Our target is a DUF2383 domain-containing protein from Alienimonas.

Here is the target sequence: MSYKTVRELFEHVGRWQKRVEEFCEDVADRSANDRTSAMMNYFAGHERELGRILNEYPKTERAGVLDTWIQHTSEDDVRTFFQKADLDPDQPLDEATATVVEFDDRLRDMYRTLSESSQVPPRVQAVFQNLLEAQEWQTLRNSWSASDSEQYSEGVA

And here is the starting minibinder: SELDELMDELGLTESLRKVIKHIANRFNEEKVIEVLRKLKEKGIDDQDDILIYMIGVFYFPELYKDI

Backbone model:
């Protein structure tokens, strides 16, 4: 049975989130539709904020958490999905969006599984529960989103 | 299912149905049906507009709270 540290898992997740952030920015930059650009920039901001949350975990207070061993297979569903995903920014919007939301869903499922696993210490389970909650209630907090929100809300409503 | 029938009536693409089913599973299927019916009532039939609206309502509720 193969093991990895929580630190290694967070490094992989951070790289995946950064790649999805860049993908969303690329889609936004290539779109002639302002509403599509705003949506994809919101997705990019979502991934960027979640990446900041992972990176701001206090390393000294959480050294025991980050050095905890978990089964290396814990990330397999997310890793396999990401390996098969088409991150071509020229693909149709519905396909690009499906990739982004499915990545989000699979990452949430991984956090839920780890937060409930009896093979994971309770302190580490709590970390994954906090990440799961952040994933479920994520909102954009940068200053541009309020202006863009008014534009797109009026266009949809 | 009621959701499947509504998506058929709206002529949604396979990928958009995948997104909407993920939203229904993650959040609330009854709410998804309600929002889709509002879009149909308002005459919103563009696939990209439907996509953008659905993502906004469920993934970014602070941005779409008045809908």
């Amino acid at each position: 049975m193969s093991y990895k540290t929580v630190r290694e898992l967070f490094e992989h997740v951070g790289r995946w989130q950064k790649r999805v952030e860049e993908f969303c920015e690329d889609v936004a930059d290539r779109s002639a539709n302002d509403r599509t650009s705003a949506m994809m920039n919101y997705f990019a901001g979502h991934e960027r904020e979640l990446g900041r949350i992972l990176n701001e975990y206090p390393k000294t207070e959480r050294a025991g958490v980050l050095d905890t061993w978990i089964q290396h297979t814990s990330e397999d569903d997310v890793r396999t999905f990401f390996q098969k995903a088409d991150l071509d920014p020229d693909q149709p919007l519905d396909e690009a969006t499906a990739t982004v939301v499915e990545f989000d869903d699979r990452l949430r499922d991984m956090y839920r599984t780890l937060s409930e696993s009896s093979q994971v210490p309770p302190r580490v389970q709590a970390v994954f529960q906090n990440l799961l909650e952040a994933q479920e209630w994520q909102t954009l907090r940068n200053s541009w989103s309020a202006s863009d929100s008014e534009q797109y809300s009026e266009g949809v409503a | 299912s009621e959701l499947d029938e509504l998506m058929d009536e709206l002529g949604l693409t396979e990928s958009l149905r995948k997104v909407i089913k993920h939203i229904a599973n993650r959040f609330n299927e009854e709410k998804v049906i309600e929002v889709l019916r509002k879009l149909k009532e308002k005459g919103i039939d563009d696939q990209d507009d439907i996509l953008i609206y659905m993502i906004g309502v469920f993934y970014f509720p602070e941005l779409y709270k008045d809908i």

Every structure and every effect on binding that follows is a computed prediction, and none has been measured.

We begin with Ser15Leu and Asp49Leu. If these mutations are introduced into the binder, binding is predicted to weaken sharply relative to the starting design, our template. In the template, Ser15 sits in helix 2 against the target's Asp94 and Glu95, while Asp49, in helix 4, has no lasting partner. The mutant cannot be placed reliably on the target. A bulky, greasy leucine may suit those acids poorly, but either mutation could be responsible.

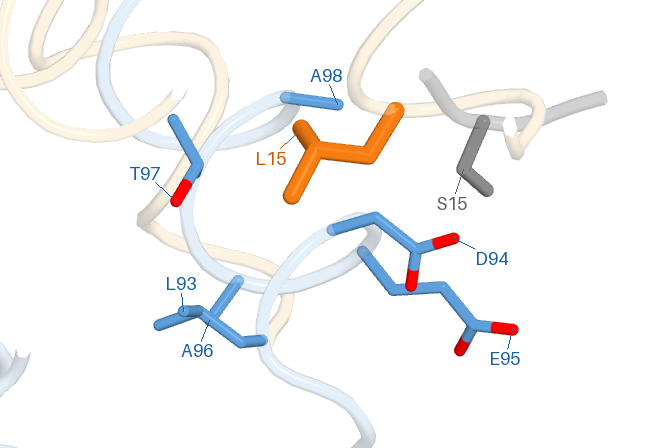
Ser15Leu is laid onto the template's pose near Asp94 and Glu95, with the old side chain gray, the new one orange and target residues blue. Only one of the repeated predictions is pictured each time, with dashes for its possible hydrogen bonds; the discussion ignores those that don't recur across predictions.

Given Val19Thr, the mutant is expected to fall short of the template. Val19, in helix 2, rests on the target's Thr97 and Ala98. Threonine only grazes them and Asp94, and the binder shifts. Since the two side chains are nearly the same size, the likely trouble is a hydroxyl where a methyl group used to make nonpolar contact.

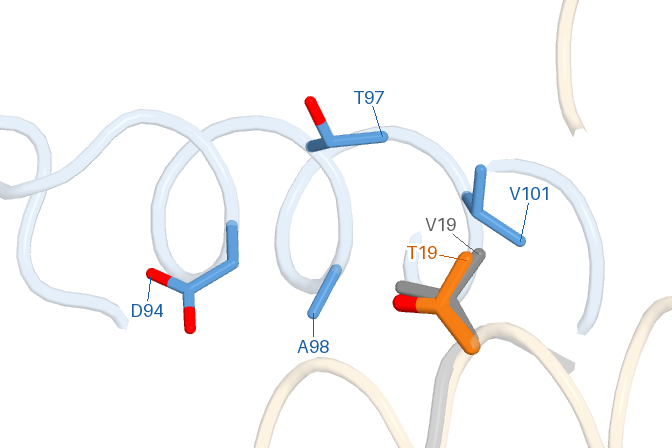
Val19Thr is shown with the target's Asp94, Thr97, Ala98 and Val101.

For Thr13Ser with Glu14Pro, the prediction is that affinity is retained. The binder moves, yet serine keeps the hydrogen bond that Thr13 makes from its loop to the target's Asp94, so the hydroxyl seems to be enough. Position 14, at the start of helix 2 where proline is often tolerated, has no steady contact before or after.

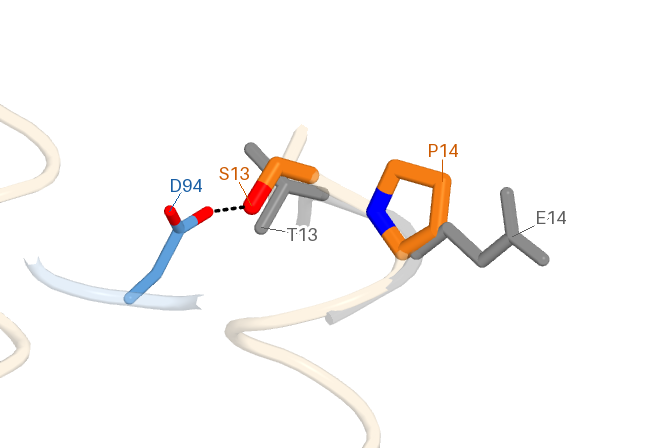
Thr13Ser and Glu14Pro are shown with the target's Asp94.

Our model estimates that Arg26Lys with Asp48Phe greatly diminishes binding. Arg26, in helix 2, forms salt bridges to the target's Asp104 and Asp105, hydrogen-bonds to the backbone of Gln135, and lies against Arg108 despite their shared charge. Asp48, in helix 4, touches the target's Leu93. The mutant has no dependable docking position. Lysine keeps the charge but may not span the same network as arginine, though the large phenylalanine could equally be at fault.

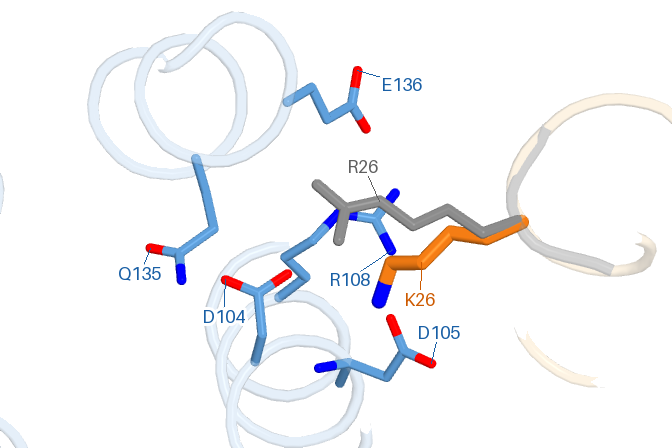
Arg26Lys is laid onto the template's pose among the target's Asp104, Asp105, Arg108 and Gln135.

Introducing Ser15Ala and Leu16Glu is predicted to lower binding. The binder shifts, with alanine still meeting the target's Asp94 and Glu95 as serine does. Next door in helix 2, Leu16 only brushes Asp94, whereas glutamate presses against it. Repulsion between the two acids is the more plausible cause, although this pair cannot prove it.

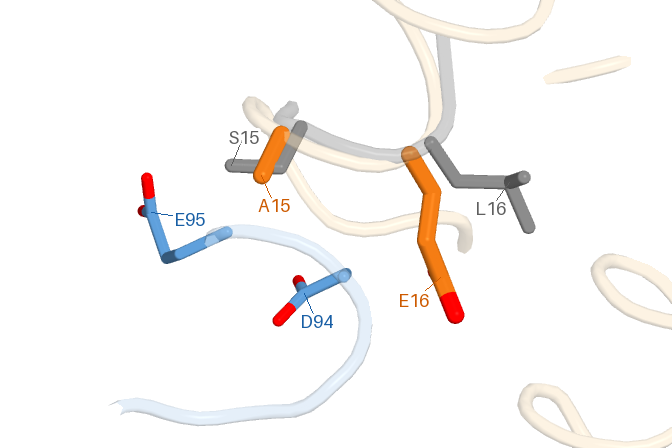
Ser15Ala and Leu16Glu are shown beside the target's Asp94 and Glu95.

According to the structural model, Val19Lys decreases binding severely. Where valine fits against the target's Thr97 and Ala98, lysine leaves us without a trustworthy complex. There are target acids nearby, but a long, charged side chain apparently cannot replace a compact hydrophobic one here, which agrees with what we see for threonine.

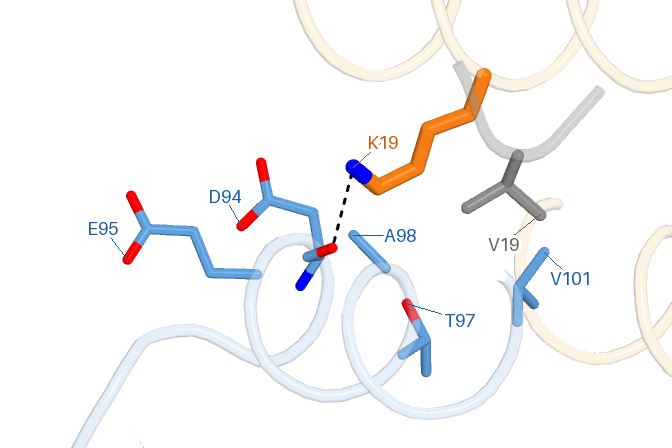
Val19Lys is shown with the target's Thr97, Ala98 and neighboring residues.

If we introduce Tyr53Ile, binding should stay about the same in the model. Tyr53, in helix 4, leans on Val156 near the target's C-terminus. In the shifted mutant, isoleucine gives that up and only skims the target's Arg35, so the ring's contact appears dispensable.

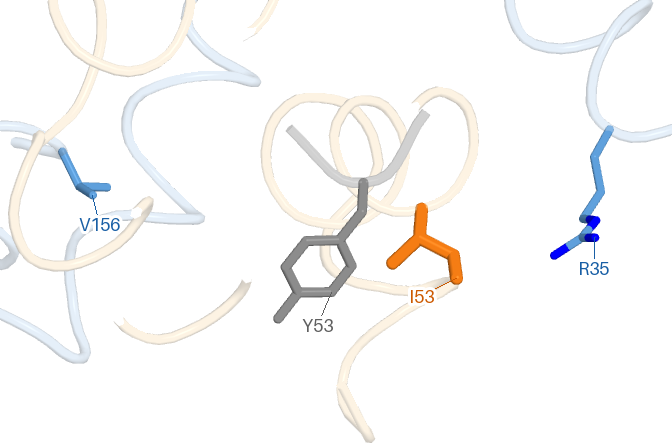
Tyr53Ile is shown with the target's Arg35 and Val156.

Given Asp66Lys, the mutant is expected to surpass the template. Neither side chain at this helix 5 position holds a steady contact, so the contacts do not explain the gain. Swapping a negative charge for a positive one might help at long range against an acid-rich target, but that is conjecture. This mutant becomes the template.

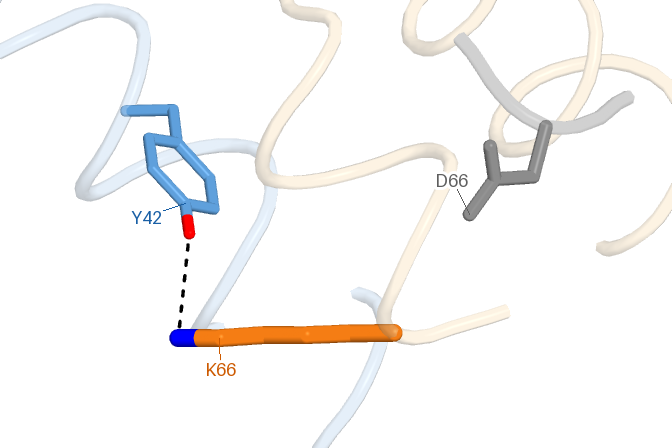
Asp66Lys is shown near the target's Tyr42, with the old binder laid onto the new pose.

With Ser15Asp and Glu62Ile, predicted affinity falls far below the template's. Ser15 adjoins the target's Asp94 and Glu95, and Glu62, in helix 5, makes glancing contact with its Tyr42. No convincing bound arrangement emerges for the mutant. A carboxylate beside those acids would be expected to repel them, although we cannot separate that from the effect of isoleucine.

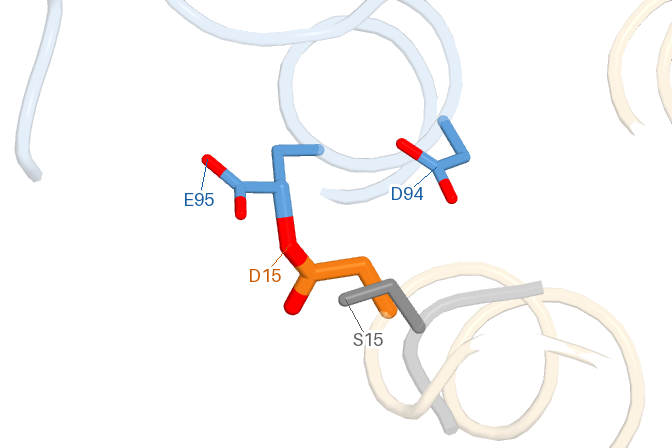
Ser15Asp is shown beside the target's Asp94 and Glu95.

Our model estimates that Tyr59Ser leaves binding essentially unchanged. In the current template, Tyr59 of helix 4 lies on the target's Phe43. Serine makes only faint contact with the target's Tyr42, Trp137 and Trp144. As the binder resettles, its His22 gains a hydrogen bond to the target's Asp105, and its Arg26 comes away from Arg108. The ring may contribute little, or the rearrangement may compensate for it.

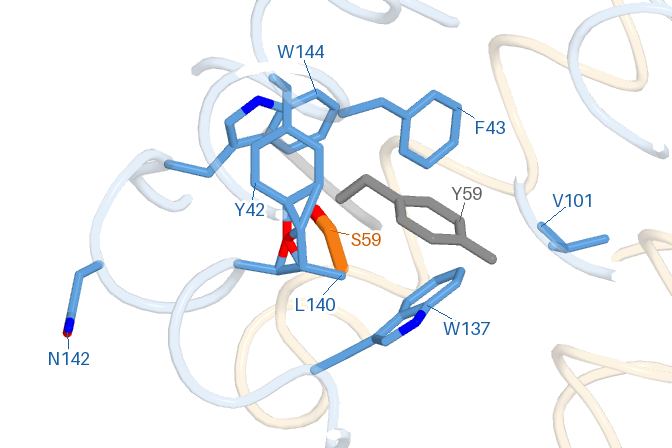
Tyr59Ser is shown with the target's Tyr42, Phe43, Trp137 and Trp144.

Introducing Leu63Phe is predicted to raise binding substantially. Leu63, in helix 5, covers the target's Ala38, Met39 and Tyr42, and phenylalanine covers the same residues from an adjusted pose. The likely advantage is fit: a broad, flat ring can bury more of this hydrophobic patch and pairs well with a tyrosine. We carry Phe63 forward alongside Lys66.

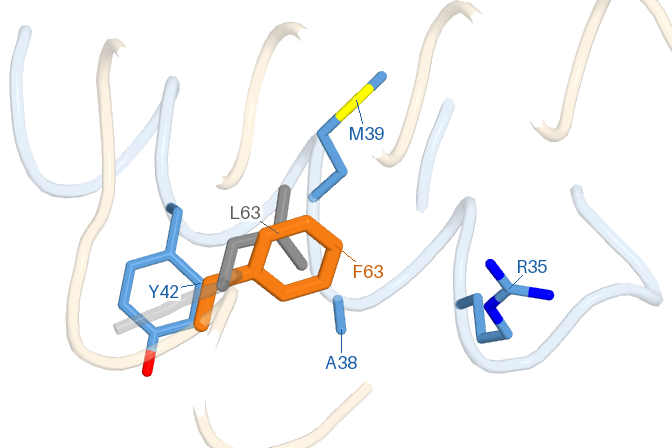
Leu63Phe is shown against the target's Ala38, Met39 and Tyr42.

According to the structural model, His22Asp with Phe63Val decreases binding by a wide margin. His22, in helix 2, touches the target's Val101 and hydrogen-bonds to its Asp105, while aspartate only brings a like charge close to that acid. Valine leaves the Ala38, Met39 and Tyr42 patch for the target's Trp144 and Ser149 as the binder moves. New contacts from the binder's Ile52 do not make up for this. Both mutations look costly, and we cannot apportion the loss.

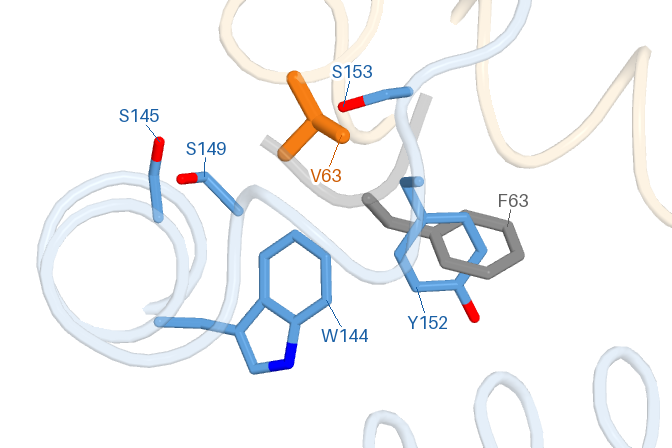
Phe63Val is shown near the target's Trp144 and Ser149, with the old binder laid onto the new pose.

If Glu34Asp and Phe60Tyr are introduced, binding is predicted to weaken greatly. Position 34, in helix 3, stays clear of the target. Tyrosine at loop position 60 meets the same target residues as phenylalanine, namely Tyr42, Phe43 and His46, and the binder's Ile52 picks up Met39. The contacts therefore do not account for the drop. Burying a hydroxyl in this aromatic cluster could be unfavorable, or aspartate, a poorer helix former, could unsettle the binder.

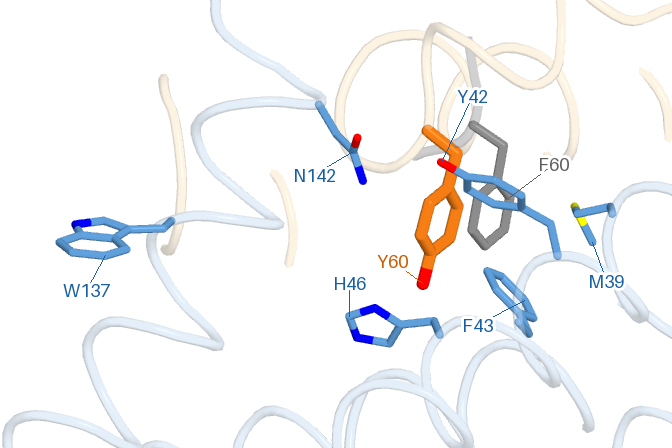
Phe60Tyr is shown with the target's Tyr42, Phe43 and His46.

Given Val35Ser, the mutant is expected to roughly equal the template. Neither residue at this helix 3 position engages the target consistently, which probably explains the tolerance. The binder shifts and its Ile52 reaches the target's Met39, with no evident benefit.

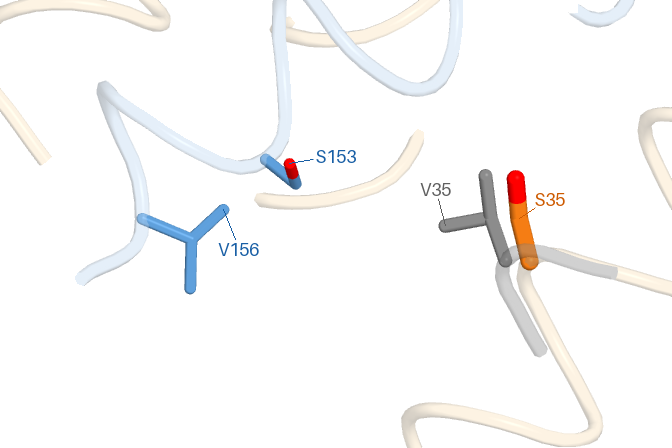
Val35Ser is shown with the target's Ser153 and Val156.

For Ser15Ala with His22Ser, predicted affinity improves over the template. Alanine keeps the contact with the target's Asp94 and Glu95. Serine at position 22 gives up histidine's contact with the target's Val101 but preserves the hydrogen bond to Asp105, and the pose changes. A smaller donor might let helix 2 seat more comfortably, though this mutant alone cannot tell us which mutation matters. Both enter the template.

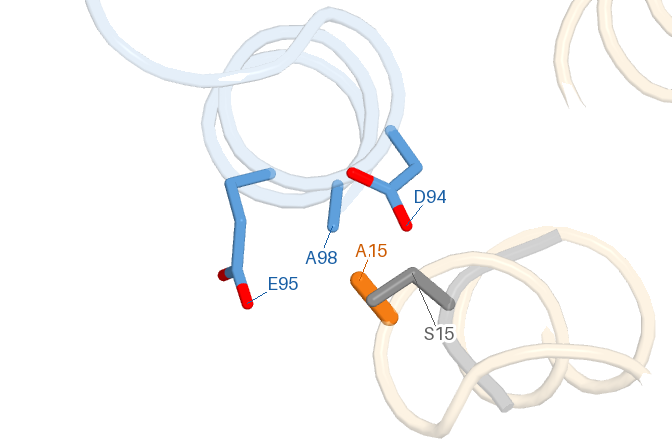
Ser15Ala is shown with the target's Asp94, Glu95 and Ala98.

Our model estimates that the reversion Ala15Ser makes no real difference to binding. The binder shifts, but either small residue sits against the target's Asp94 and Glu95. Because Ser22 is still present, this comparison points to His22Ser as the likely source of the preceding gain. The template keeps Ala15.

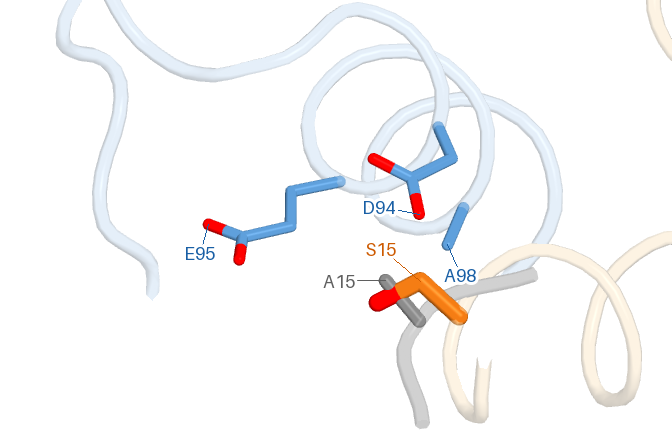
Ala15Ser is shown with the target's Asp94, Glu95 and Ala98.

Introducing Ile55Phe is expected to reduce binding. From helix 4, Ile55 nestles among the target's Met39, Phe43 and Thr97. Phenylalanine keeps Met39 and Phe43 but loses Thr97, and the binder moves. Its Phe60 leaves the target's His46, and its Lys66 loses a hydrogen bond that it makes to Tyr42 in this template. A new salt bridge from Arg26 to the target's Asp105, and contact between Leu51 and the target's Met39, do not compensate. The ring seems too bulky for this site.

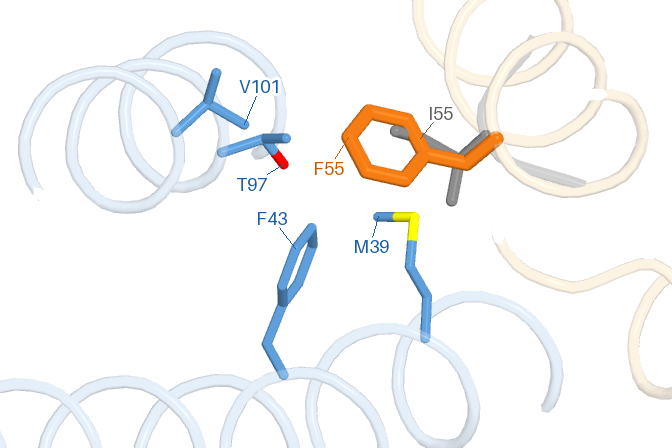
Ile55Phe is shown among the target's Met39, Phe43 and Thr97, with the old binder laid onto the new pose.

According to the structural model, Tyr59Met leaves binding largely unaffected. Methionine takes over the contact with the target's Phe43. In the shifted complex, the binder's Arg26 trades a hydrogen bond to Thr139 for a salt bridge to Asp105, and its Glu62 settles against the target's Tyr42. Since serine is also tolerated, position 59 appears undemanding.

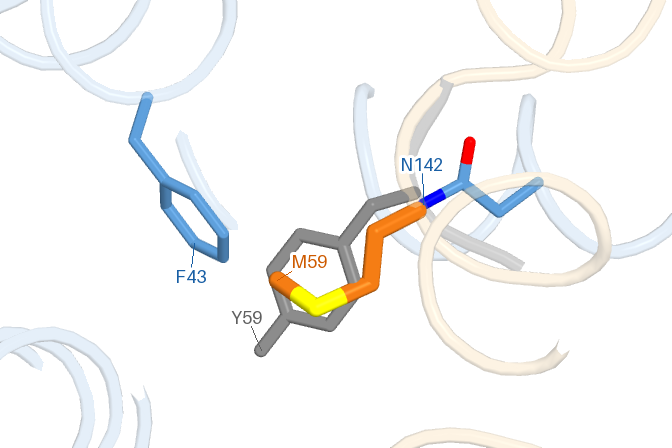
Tyr59Met is shown near the target's Phe43, with the old binder laid onto the new pose.

If Tyr53Leu is introduced, predicted binding stays about level. In this template, Tyr53 hydrogen-bonds to the target's Arg35. Leucine cannot do so, and rests on the target's Val156 as the pose shifts. As with isoleucine, the tyrosine seems replaceable, and the template stands.

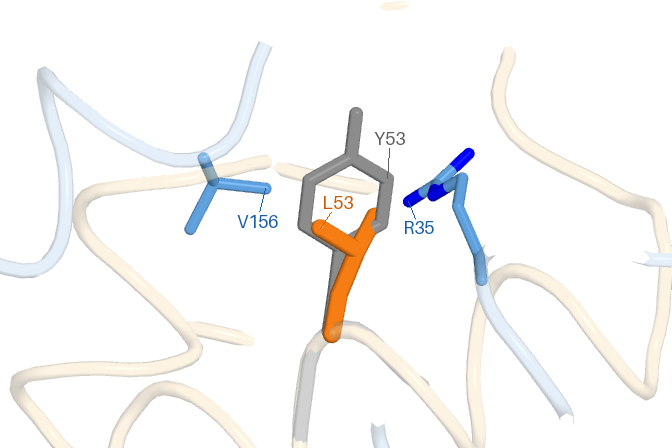
Tyr53Leu is shown with the target's Arg35 and Val156, with the old binder laid onto the new pose.

The best design overall thus carries Ser15Ala, His22Ser, Leu63Phe and Asp66Lys. It is predicted to bind far better than the starting design, and its interface is modelled with confidence.

Here is its sequence: SELDELMDELGLTEALRKVIKSIANRFNEEKVIEVLRKLKEKGIDDQDDILIYMIGVFYFPEFYKKI

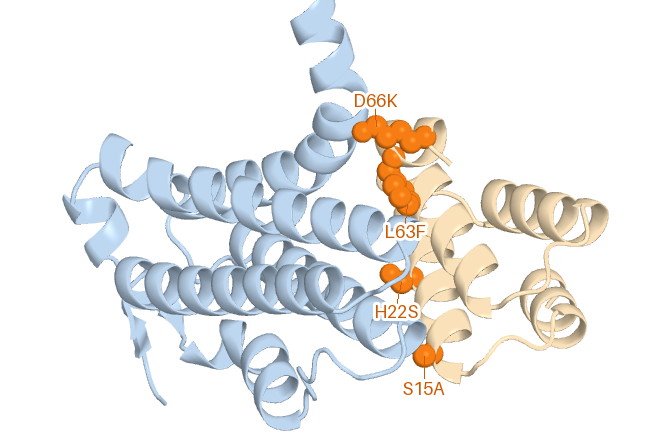
The final complex has the target in pale blue, the binder in pale orange, and the side chains that differ from the start as orange spheres.

So what does this target want from a binder? The predictions favor well-fitted hydrophobic side chains across its Ala38, Met39, Tyr42, Phe43 and His46. On the binder, that means phenylalanine at 63, the largest single improvement, and isoleucine rather than phenylalanine at 55. Phe60 is worth keeping, although its replacement is tested only in a pair. Leu51 extends this surface toward the target's Leu93 and Thr97, and compact, nonpolar Val19 meets Thr97 and Ala98, where both threonine and lysine fare worse.

Along the target's acidic stretch, the predictions favor small, uncharged partners: a hydroxyl at binder position 13 for Asp94, alanine or serine at 15, and serine at 22 for Asp105. Arg26, which ends up against the target's Arg108 and hydrogen-bonded to Thr139, is prudent to retain. Lysine is preferred over aspartate at 66, while positions 35, 53 and 59 accept the substitutions tried. Above all, be wary of acids at binder positions 15, 16 and 22, and of bulk at 15. Each is tested only alongside another mutation, but every such mutant is predicted to bind less well.